# Side-chain swaps in a minibinder against a DUF3717 protein

The target is a DUF3717 domain-containing protein from Pseudomonadota, or possibly one domain of it.

Target sequence: MRVFNIAEIEFAINYWRTRIVPDDGALMCAPALSLLQLYGHMIFDRIEAVPESELDAEQGVALSVALYQHELPL

Its site combines helical residues (Glu10, Ile13, Asn14, Arg17, Leu33, Leu36, Tyr39, Gly40, Ile43, Phe44) with loop residues (Pro22, Gly25 to Met28, Arg46). The binder is a helical, 77-residue minibinder that meets the site mainly with its second helix, helped by its first.

Starting design: SLEEYLEAIIEFLEYLEKVDADSHAKEFLVDIFEEMLKNVRKMIRRRKVSEEERKNVARAVELVREMRKKIKERNSN

Predicted starting complex, target first:
Amino acid sequence: MRVFNIAEIEFAINYWRTRIVPDDGALMCAPALSLLQLYGHMIFDRIEAVPESELDAEQGVALSVALYQHELPL
Amino acid sequence: SLEEYLEAIIEFLEYLEKVDADSHAKEFLVDIFEEMLKNVRKMIRRRKVSEEERKNVARAVELVREMRKKIKERNSN
């Protein structure tokens, strides 16, 4: 079971906000916003790690893509 | 919507000020909110904004400035 710590959430937010230009009229791209919502929840409830099973689909994909790219040698 | 984004940002910042969160987390969030507020300023530059929207932008800017200042003061001590 994959467990994501808060540092991994931070990395993924930075990955998306530096990679994807927001849609017109948006303040930030959708993957970054979905992860920021998770990050805020973790900070407010003092959660240091979250299991993959507790993520919604959008959050899970956003995290997996960002972290998978970081972990690949290429 | 812009108003919904601004209200969410203000609520988040006000709560974050109350919570004794780690200074790293606060610095990370301040960087993100400054980016979001730059985008807000671009959006409102090109259109009329309501008095309420203007107040909310000013409040959000003030909250971000104050949080950045407190982070710098903590790091300097």
């Amino acid at each position: 079971m994959r467990v994501f710590n808060i540092a991994e959430i931070e990395f993924a937010i930075n990955y998306w906000r530096t990679r994807i230009v927001p849609d017109d009229g948006a303040l930030m791209c959708a993957p970054a916003l979905s992860l920021l919502q998770l990050y805020g929840h973790m900070i407010f409830d003092r959660i240091e790690a979250v299991p993959e099973s507790e993520l919604d689909a959008e959050q899970g994909v956003a995290l997996s893509v960002a972290l998978y790219q970081h972990e690949l040698p290429l | 919507s812009l108003e919904e984004y601004l209200e969410a940002i203000i609520e988040f910042l006000e709560y974050l000020e109350k919570v004794d969160a780690d200074s790293h987390a606060k610095e990370f969030l301040v960087d993100i909110f400054e980016e979001m507020l730059k985008n807000v300023r671009k959006m409102i530059r090109r259109r009329k904004v309501s008095e309420e929207e203007r107040k909310n932008v000013a409040r959000a800017v003030e909250l971000v400035r104050e949080m950045r200042k407190k982070i710098k003061e903590r790091n300097s001590n």

All structures and binding outcomes here come from models, not from measurement. Each trial applies swaps to the working design, the best binder so far, and is compared with it.

## Trial 1

With A21K, A25Y, L29M and M43S, computed binding goes down sharply. The binder's Ala21 and Ala25 originally graze target Ile43, while its Leu29 rests against target Tyr39 and its Met43 against target Gly25. The variant has no reliable pose. Crowding where the alanines sat is plausible, but no swap can be singled out.

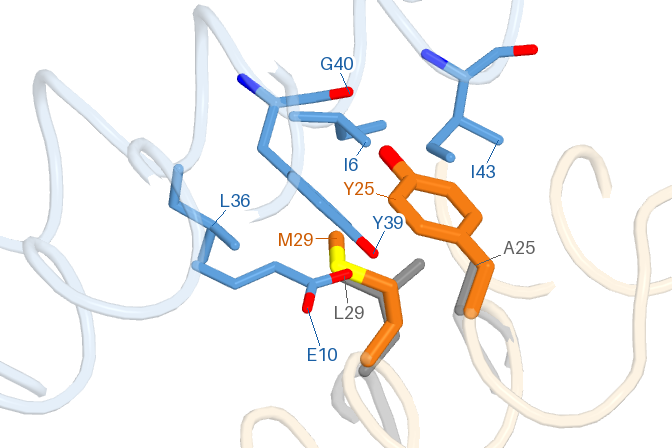
A25Y and L29M near target Tyr39 and Ile43, laid onto the earlier pose, with old side chains gray, new ones orange and target residues blue. Throughout, dashed lines are the polar contacts of just the one model drawn; a bond that most other predictions lack is treated as absent in the text.

## Trial 2

Y5V with E35R comes out behind in the prediction. Binder position 5 still touches target Leu27, but Arg35 only brushes target Arg17, with which Glu35 formed a salt bridge. Facing positive charges may repel. The binder's Asn39 also loses its hold on Leu27, and its Ile32 leaves target Met28.

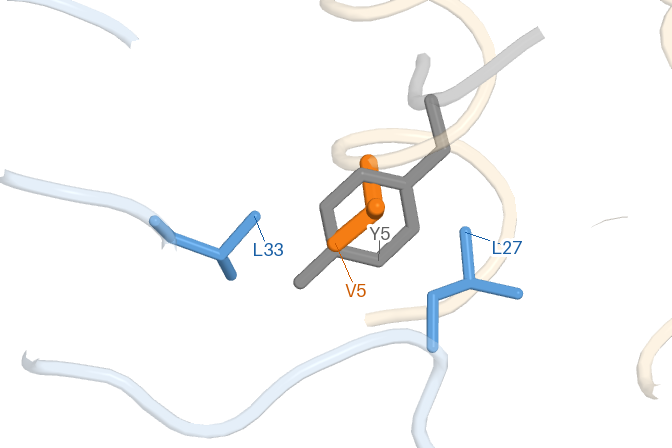
Y5V beside target Leu27 and Leu33.

## Trial 3

I32V and E35Q leave predicted affinity about level. The binder's smaller Val32 reaches the same target residues as isoleucine: Arg17, Met28 and Leu36. Its Gln35 gives up the salt bridge and the Met28 contact but hydrogen-bonds to Arg17's side chain and backbone, which may compensate. Neither swap is kept.

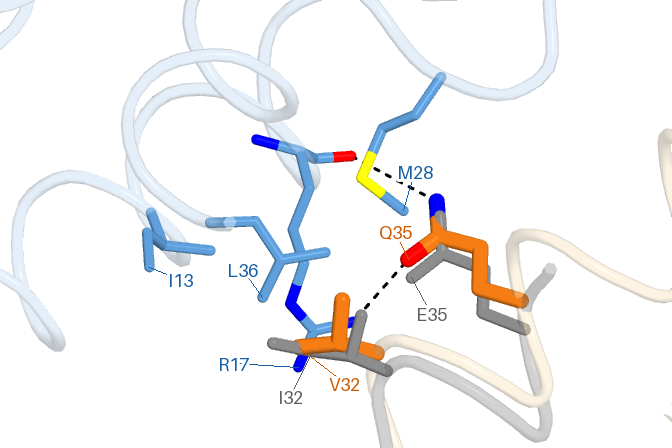
I32V and E35Q among target Arg17, Met28 and Leu36.

## Trial 4

The pair F28M and M43Q is predicted to be severely damaging. In the working design, the Phe28 ring on helix 2 lies against target Glu10, Ile13 and Tyr39. Flexible methionine may fill that space poorly, though the binder's Met43, next to target Gly25, changes too. The variant cannot be placed with confidence.

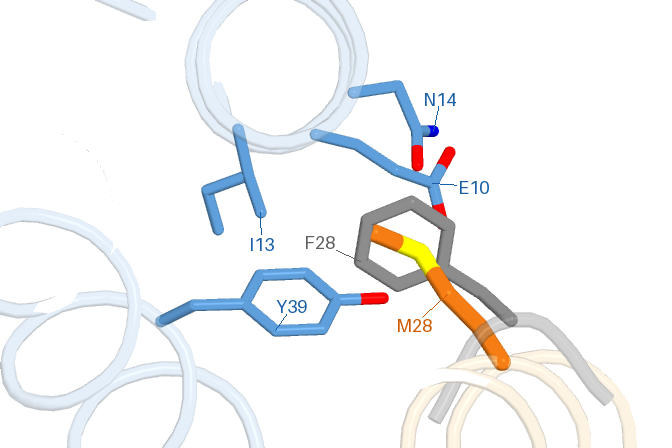
F28M near target Glu10, Ile13 and Tyr39.

## Trial 5

Predicted affinity is much lower with A21L and F28H, and the pose is uncertain. Histidine keeps a ring at binder position 28, but a smaller, more polar one that may suit target Ile13 less well. Added bulk in the binder's loop, near target Ile43, could also contribute.

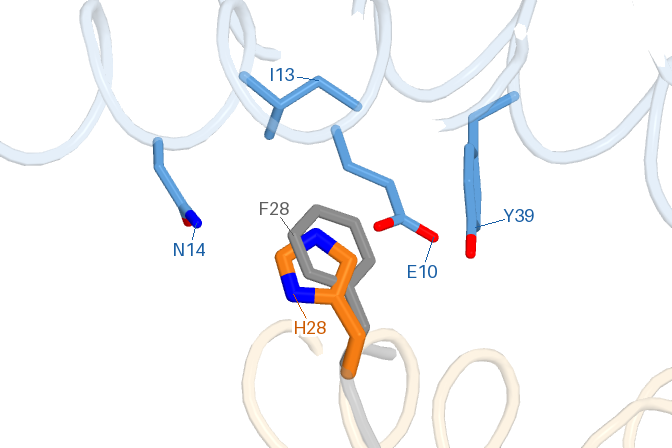
F28H laid onto the earlier pose, near target Ile13 and Tyr39.

## Trial 6

L16K and F28I put the variant far behind in the prediction, without a dependable pose. Lysine brings charge to a helix 1 position that skims the target's hydrophobic Ile43. Isoleucine keeps binder position 28 hydrophobic but lacks a flat face, so shape may matter there.

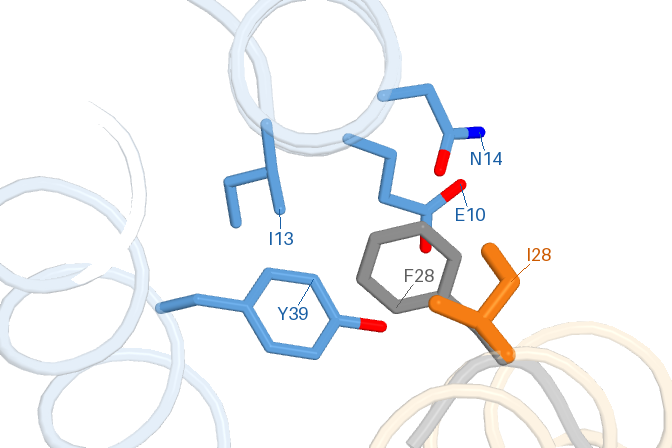
F28I laid onto the earlier pose, near target Ile13 and Tyr39.

## Trial 7

Computed binding goes down steeply with Y5M, F28A, L29M and M36T, and no trustworthy pose emerges. All the replaced residues touched the target, including the binder's Met36 against target Leu27 and Met28. Alanine and threonine remove much nonpolar surface, a likely but unproven cause.

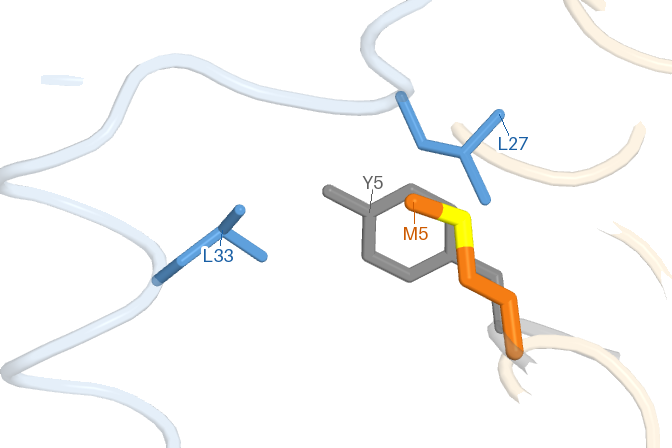
Y5M laid onto the earlier pose, beside target Leu27 and Leu33.

## Trial 8

Together, Y5L, L16W, E35Y and N39Q are predicted to be tolerated, with no real change, and are not carried forward. The binder's Tyr35 lies along target Arg17 and Met28 and hydrogen-bonds to Arg17's backbone. Its Leu5 and Gln39 still touch target Leu27, although Gln39 lacks asparagine's backbone hydrogen bond, and its Trp16 finds no lasting partner.

Elsewhere, binder Asp20 gains a salt bridge to target Arg46, while binder Phe12 and Ile32 lose target Gly40 and Met28, respectively. Gains and losses may cancel.

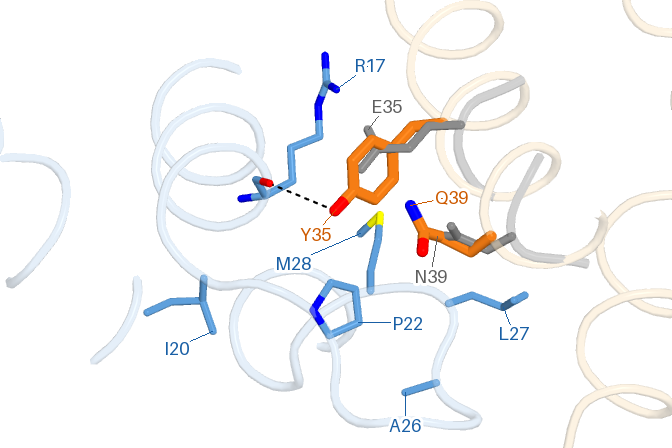
E35Y and N39Q near target Arg17, Leu27 and Met28.

## Trial 9

With D31E and I32M, predicted affinity is lower and the pose unreliable. The binder's Asp31 only grazed target Arg17, whereas its Ile32 sat among Arg17, Met28 and Leu36. A compact, branched side chain may fit there better than methionine, but the longer acid could also be responsible.

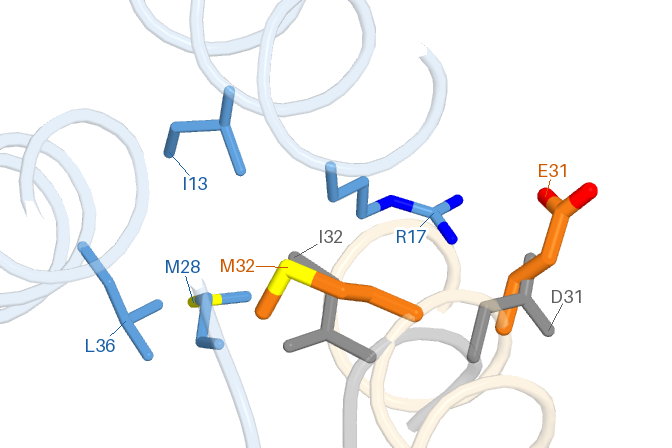
D31E and I32M near target Arg17, Met28 and Leu36.

## Trial 10

The set A21I, A25I, F28L and N39S comes out far behind in the prediction, with no secure placement. It enlarges both binder alanines near target Ile43, removes the ring beside target Tyr39, and shortens the residue that hydrogen-bonded to target Leu27. Any of these could hurt.

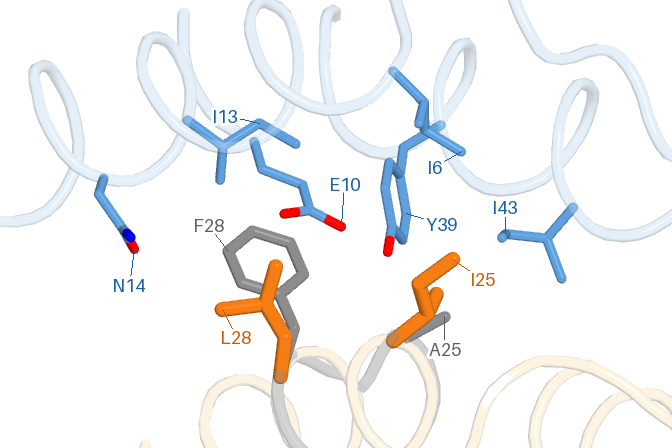
F28L and A25I laid onto the earlier pose, near target Ile13, Tyr39 and Ile43.

## Trial 11

A25W with F28Y is predicted to be heavily damaging, leaving the pose in doubt. Tyrosine adds only a hydroxyl to the binder's Phe28. Either that site has no room for it, or tryptophan crowds target Tyr39 and Ile43, which the binder's Ala25 only brushed.

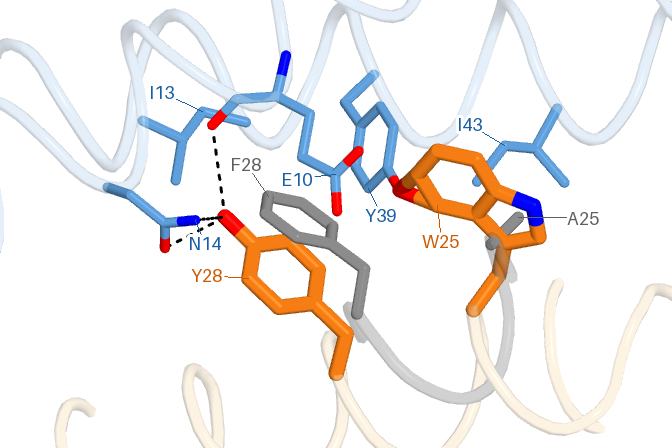
F28Y and A25W near target Ile13, Tyr39 and Ile43.

## Trial 12

For L29Y and E35A, predicted affinity is far lower and no convincing pose appears. The binder's Leu29 fitted against target Tyr39, where a ring may be too large. Alanine at binder position 35, meanwhile, cannot reproduce glutamate's salt bridge to target Arg17.

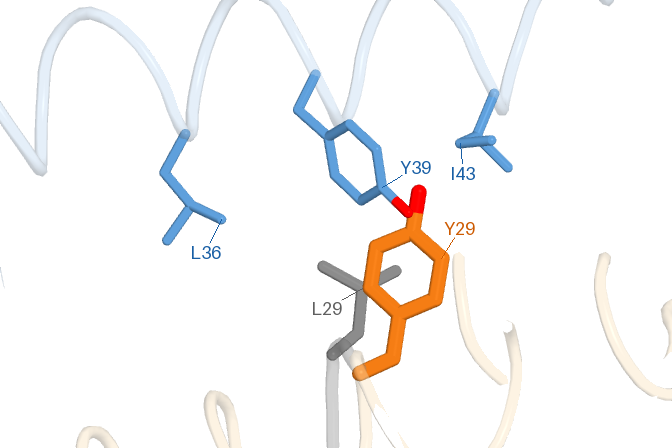
L29Y near target Leu36, Tyr39 and Ile43.

## Trial 13

L16G and N39M make computed binding go down. The binder's Met39 touches target Leu27 without hydrogen-bonding to its backbone, but trial 8 lost that bond with no net cost. Gly16 trades a faint contact with target Ile43 for one with Phe44, and may loosen the binder's first helix, since glycine favors helices poorly.

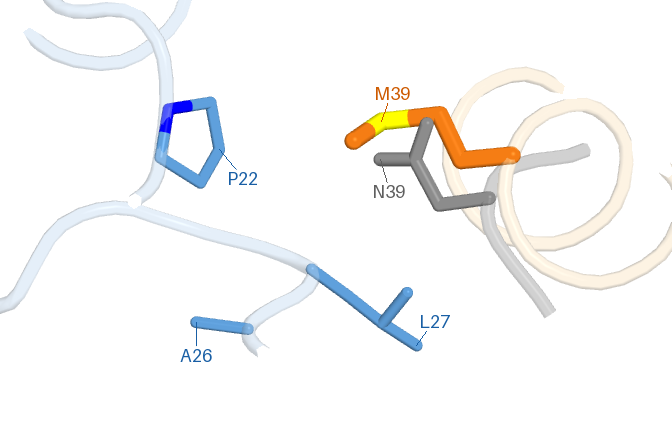
N39M beside target Pro22, Ala26 and Leu27.

## Trial 14

D20G with V40Y comes out ahead in the prediction and becomes the working design. Binder loop position 20 has no stable target contact before or after. Tyr40 meets target Leu27 as valine did, and the binder's Leu2 and Met43 now reach it too. Fuller burial of this leucine may explain the gain, though the swaps are not separated.

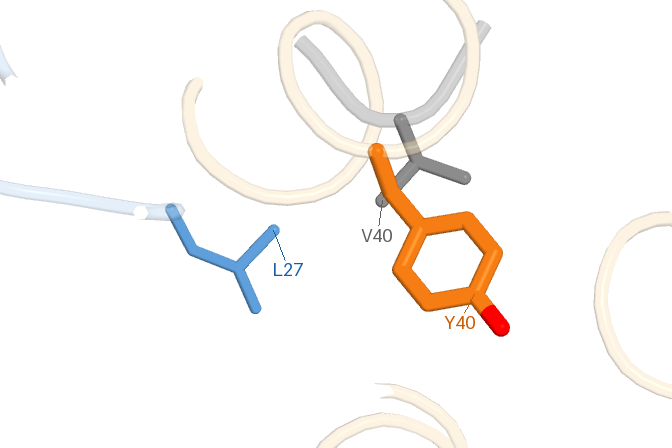
V40Y beside target Leu27.

## Trial 15

Predicted affinity is higher with Y15R and I32V, and both are kept. The binder's Arg15 retains tyrosine's contact with target Phe44, presumably helped by its long nonpolar stem, and its Val32 retains target Arg17, Met28 and Leu36. Binder Val19 gains Phe44 while binder Phe12 loses target Ile43, suggesting that helix 1 settles differently.

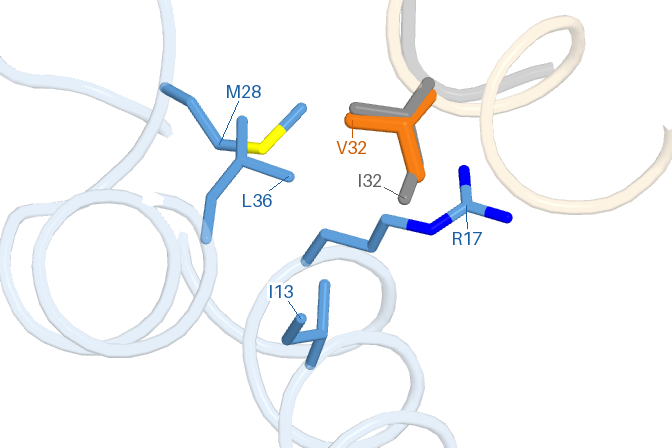
I32V among target Arg17, Met28 and Leu36.

## Trial 16

The combination Y5G, E11A, E35Q and M43A is predicted to be advantageous and is carried forward. The binder's Gln35 replaces the salt bridge with hydrogen bonds to target Arg17's side chain and backbone, while lying against Arg17 and Met28.

The other swaps add no contact. Binder position 5 drops from touching target Leu27 and Leu33 to grazing Leu27, position 43 keeps Gly25 but loses Ala26 and Leu27, and position 11 stays off the target. Gln35 may help, but it brought no net gain in trial 3, so the cause stays open.

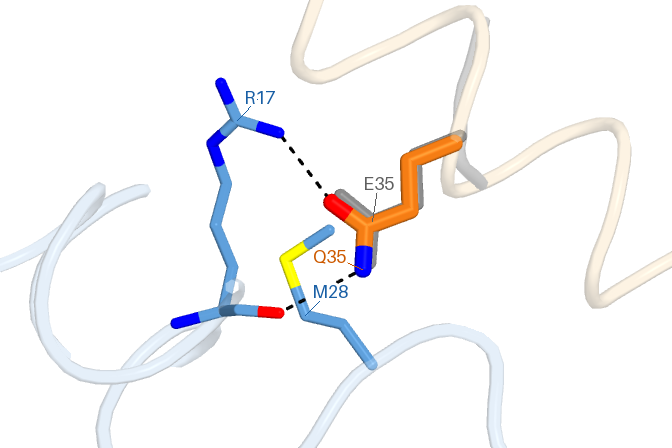
E35Q beside target Arg17 and Met28.

## Trial 17

With S23L and V57Y, computed binding goes up, and both join the working design. Neither position, on binder helices 2 and 3, holds a lasting target contact before or after. Binder Leu2 gains target Gly25, while binder Met36 loses target Leu36. These shifts do not explain the result, which may reflect the binder's own folding.

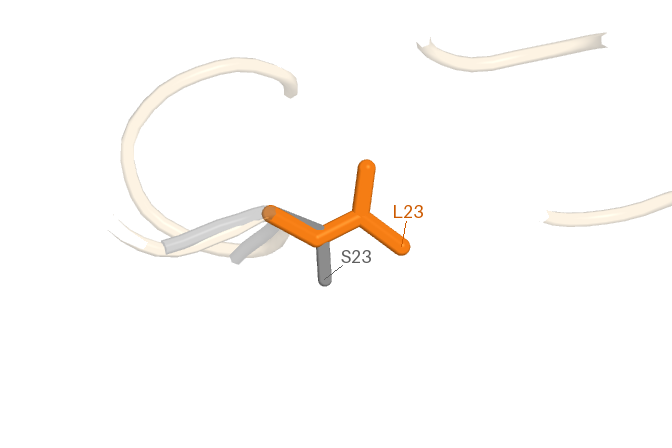
S23L, with no target residue close enough to be drawn.

## What this target wants

The best design comes from trial 17, is far ahead of the start in the prediction, and has a confidently modelled interface. It carries Y5G, E11A, Y15R, D20G, S23L, I32V, E35Q, V40Y, M43A and V57Y.

Final design: SLEEGLEAIIAFLERLEKVGADLHAKEFLVDVFEQMLKNYRKAIRRRKVSEEERKNYARAVELVREMRKKIKERNSN

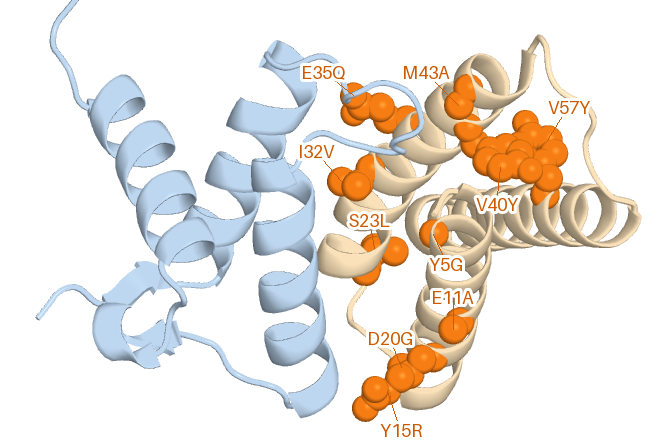
The final complex, with the target pale blue, the binder pale orange and side chains that differ from the start as orange spheres.

The predictions favor a largely hydrophobic face on binder helix 2: Phe28 against target Glu10, Ile13 and Tyr39, Leu29 against Tyr39, and a compact valine or isoleucine at 32 against Arg17, Met28 and Leu36. They also favor surrounding target Leu27, as the binder's Leu2, Met36, Asn39 and Tyr40 do, and covering target Phe44, as its Phe12, Arg15, Leu16 and Val19 do.

Polar partners complete the favored interface. Binder position 35 suits a residue that can bond to target Arg17, whether glutamine, glutamate or tyrosine. Binder His24 hydrogen-bonds to target Glu10, Asn39 to the backbone of target Leu27, and Val19's backbone to target Arg46. Bulk at binder positions 5 and 43 appears dispensable in the final setting.

The predictions disfavor variants that replace the binder's Phe28 or Leu29, enlarge its Ala21 or Ala25, or put methionine at 32 or arginine or alanine at 35. Every such swap came with others, so these are cautions drawn from combinations, with the most consistent evidence at Phe28.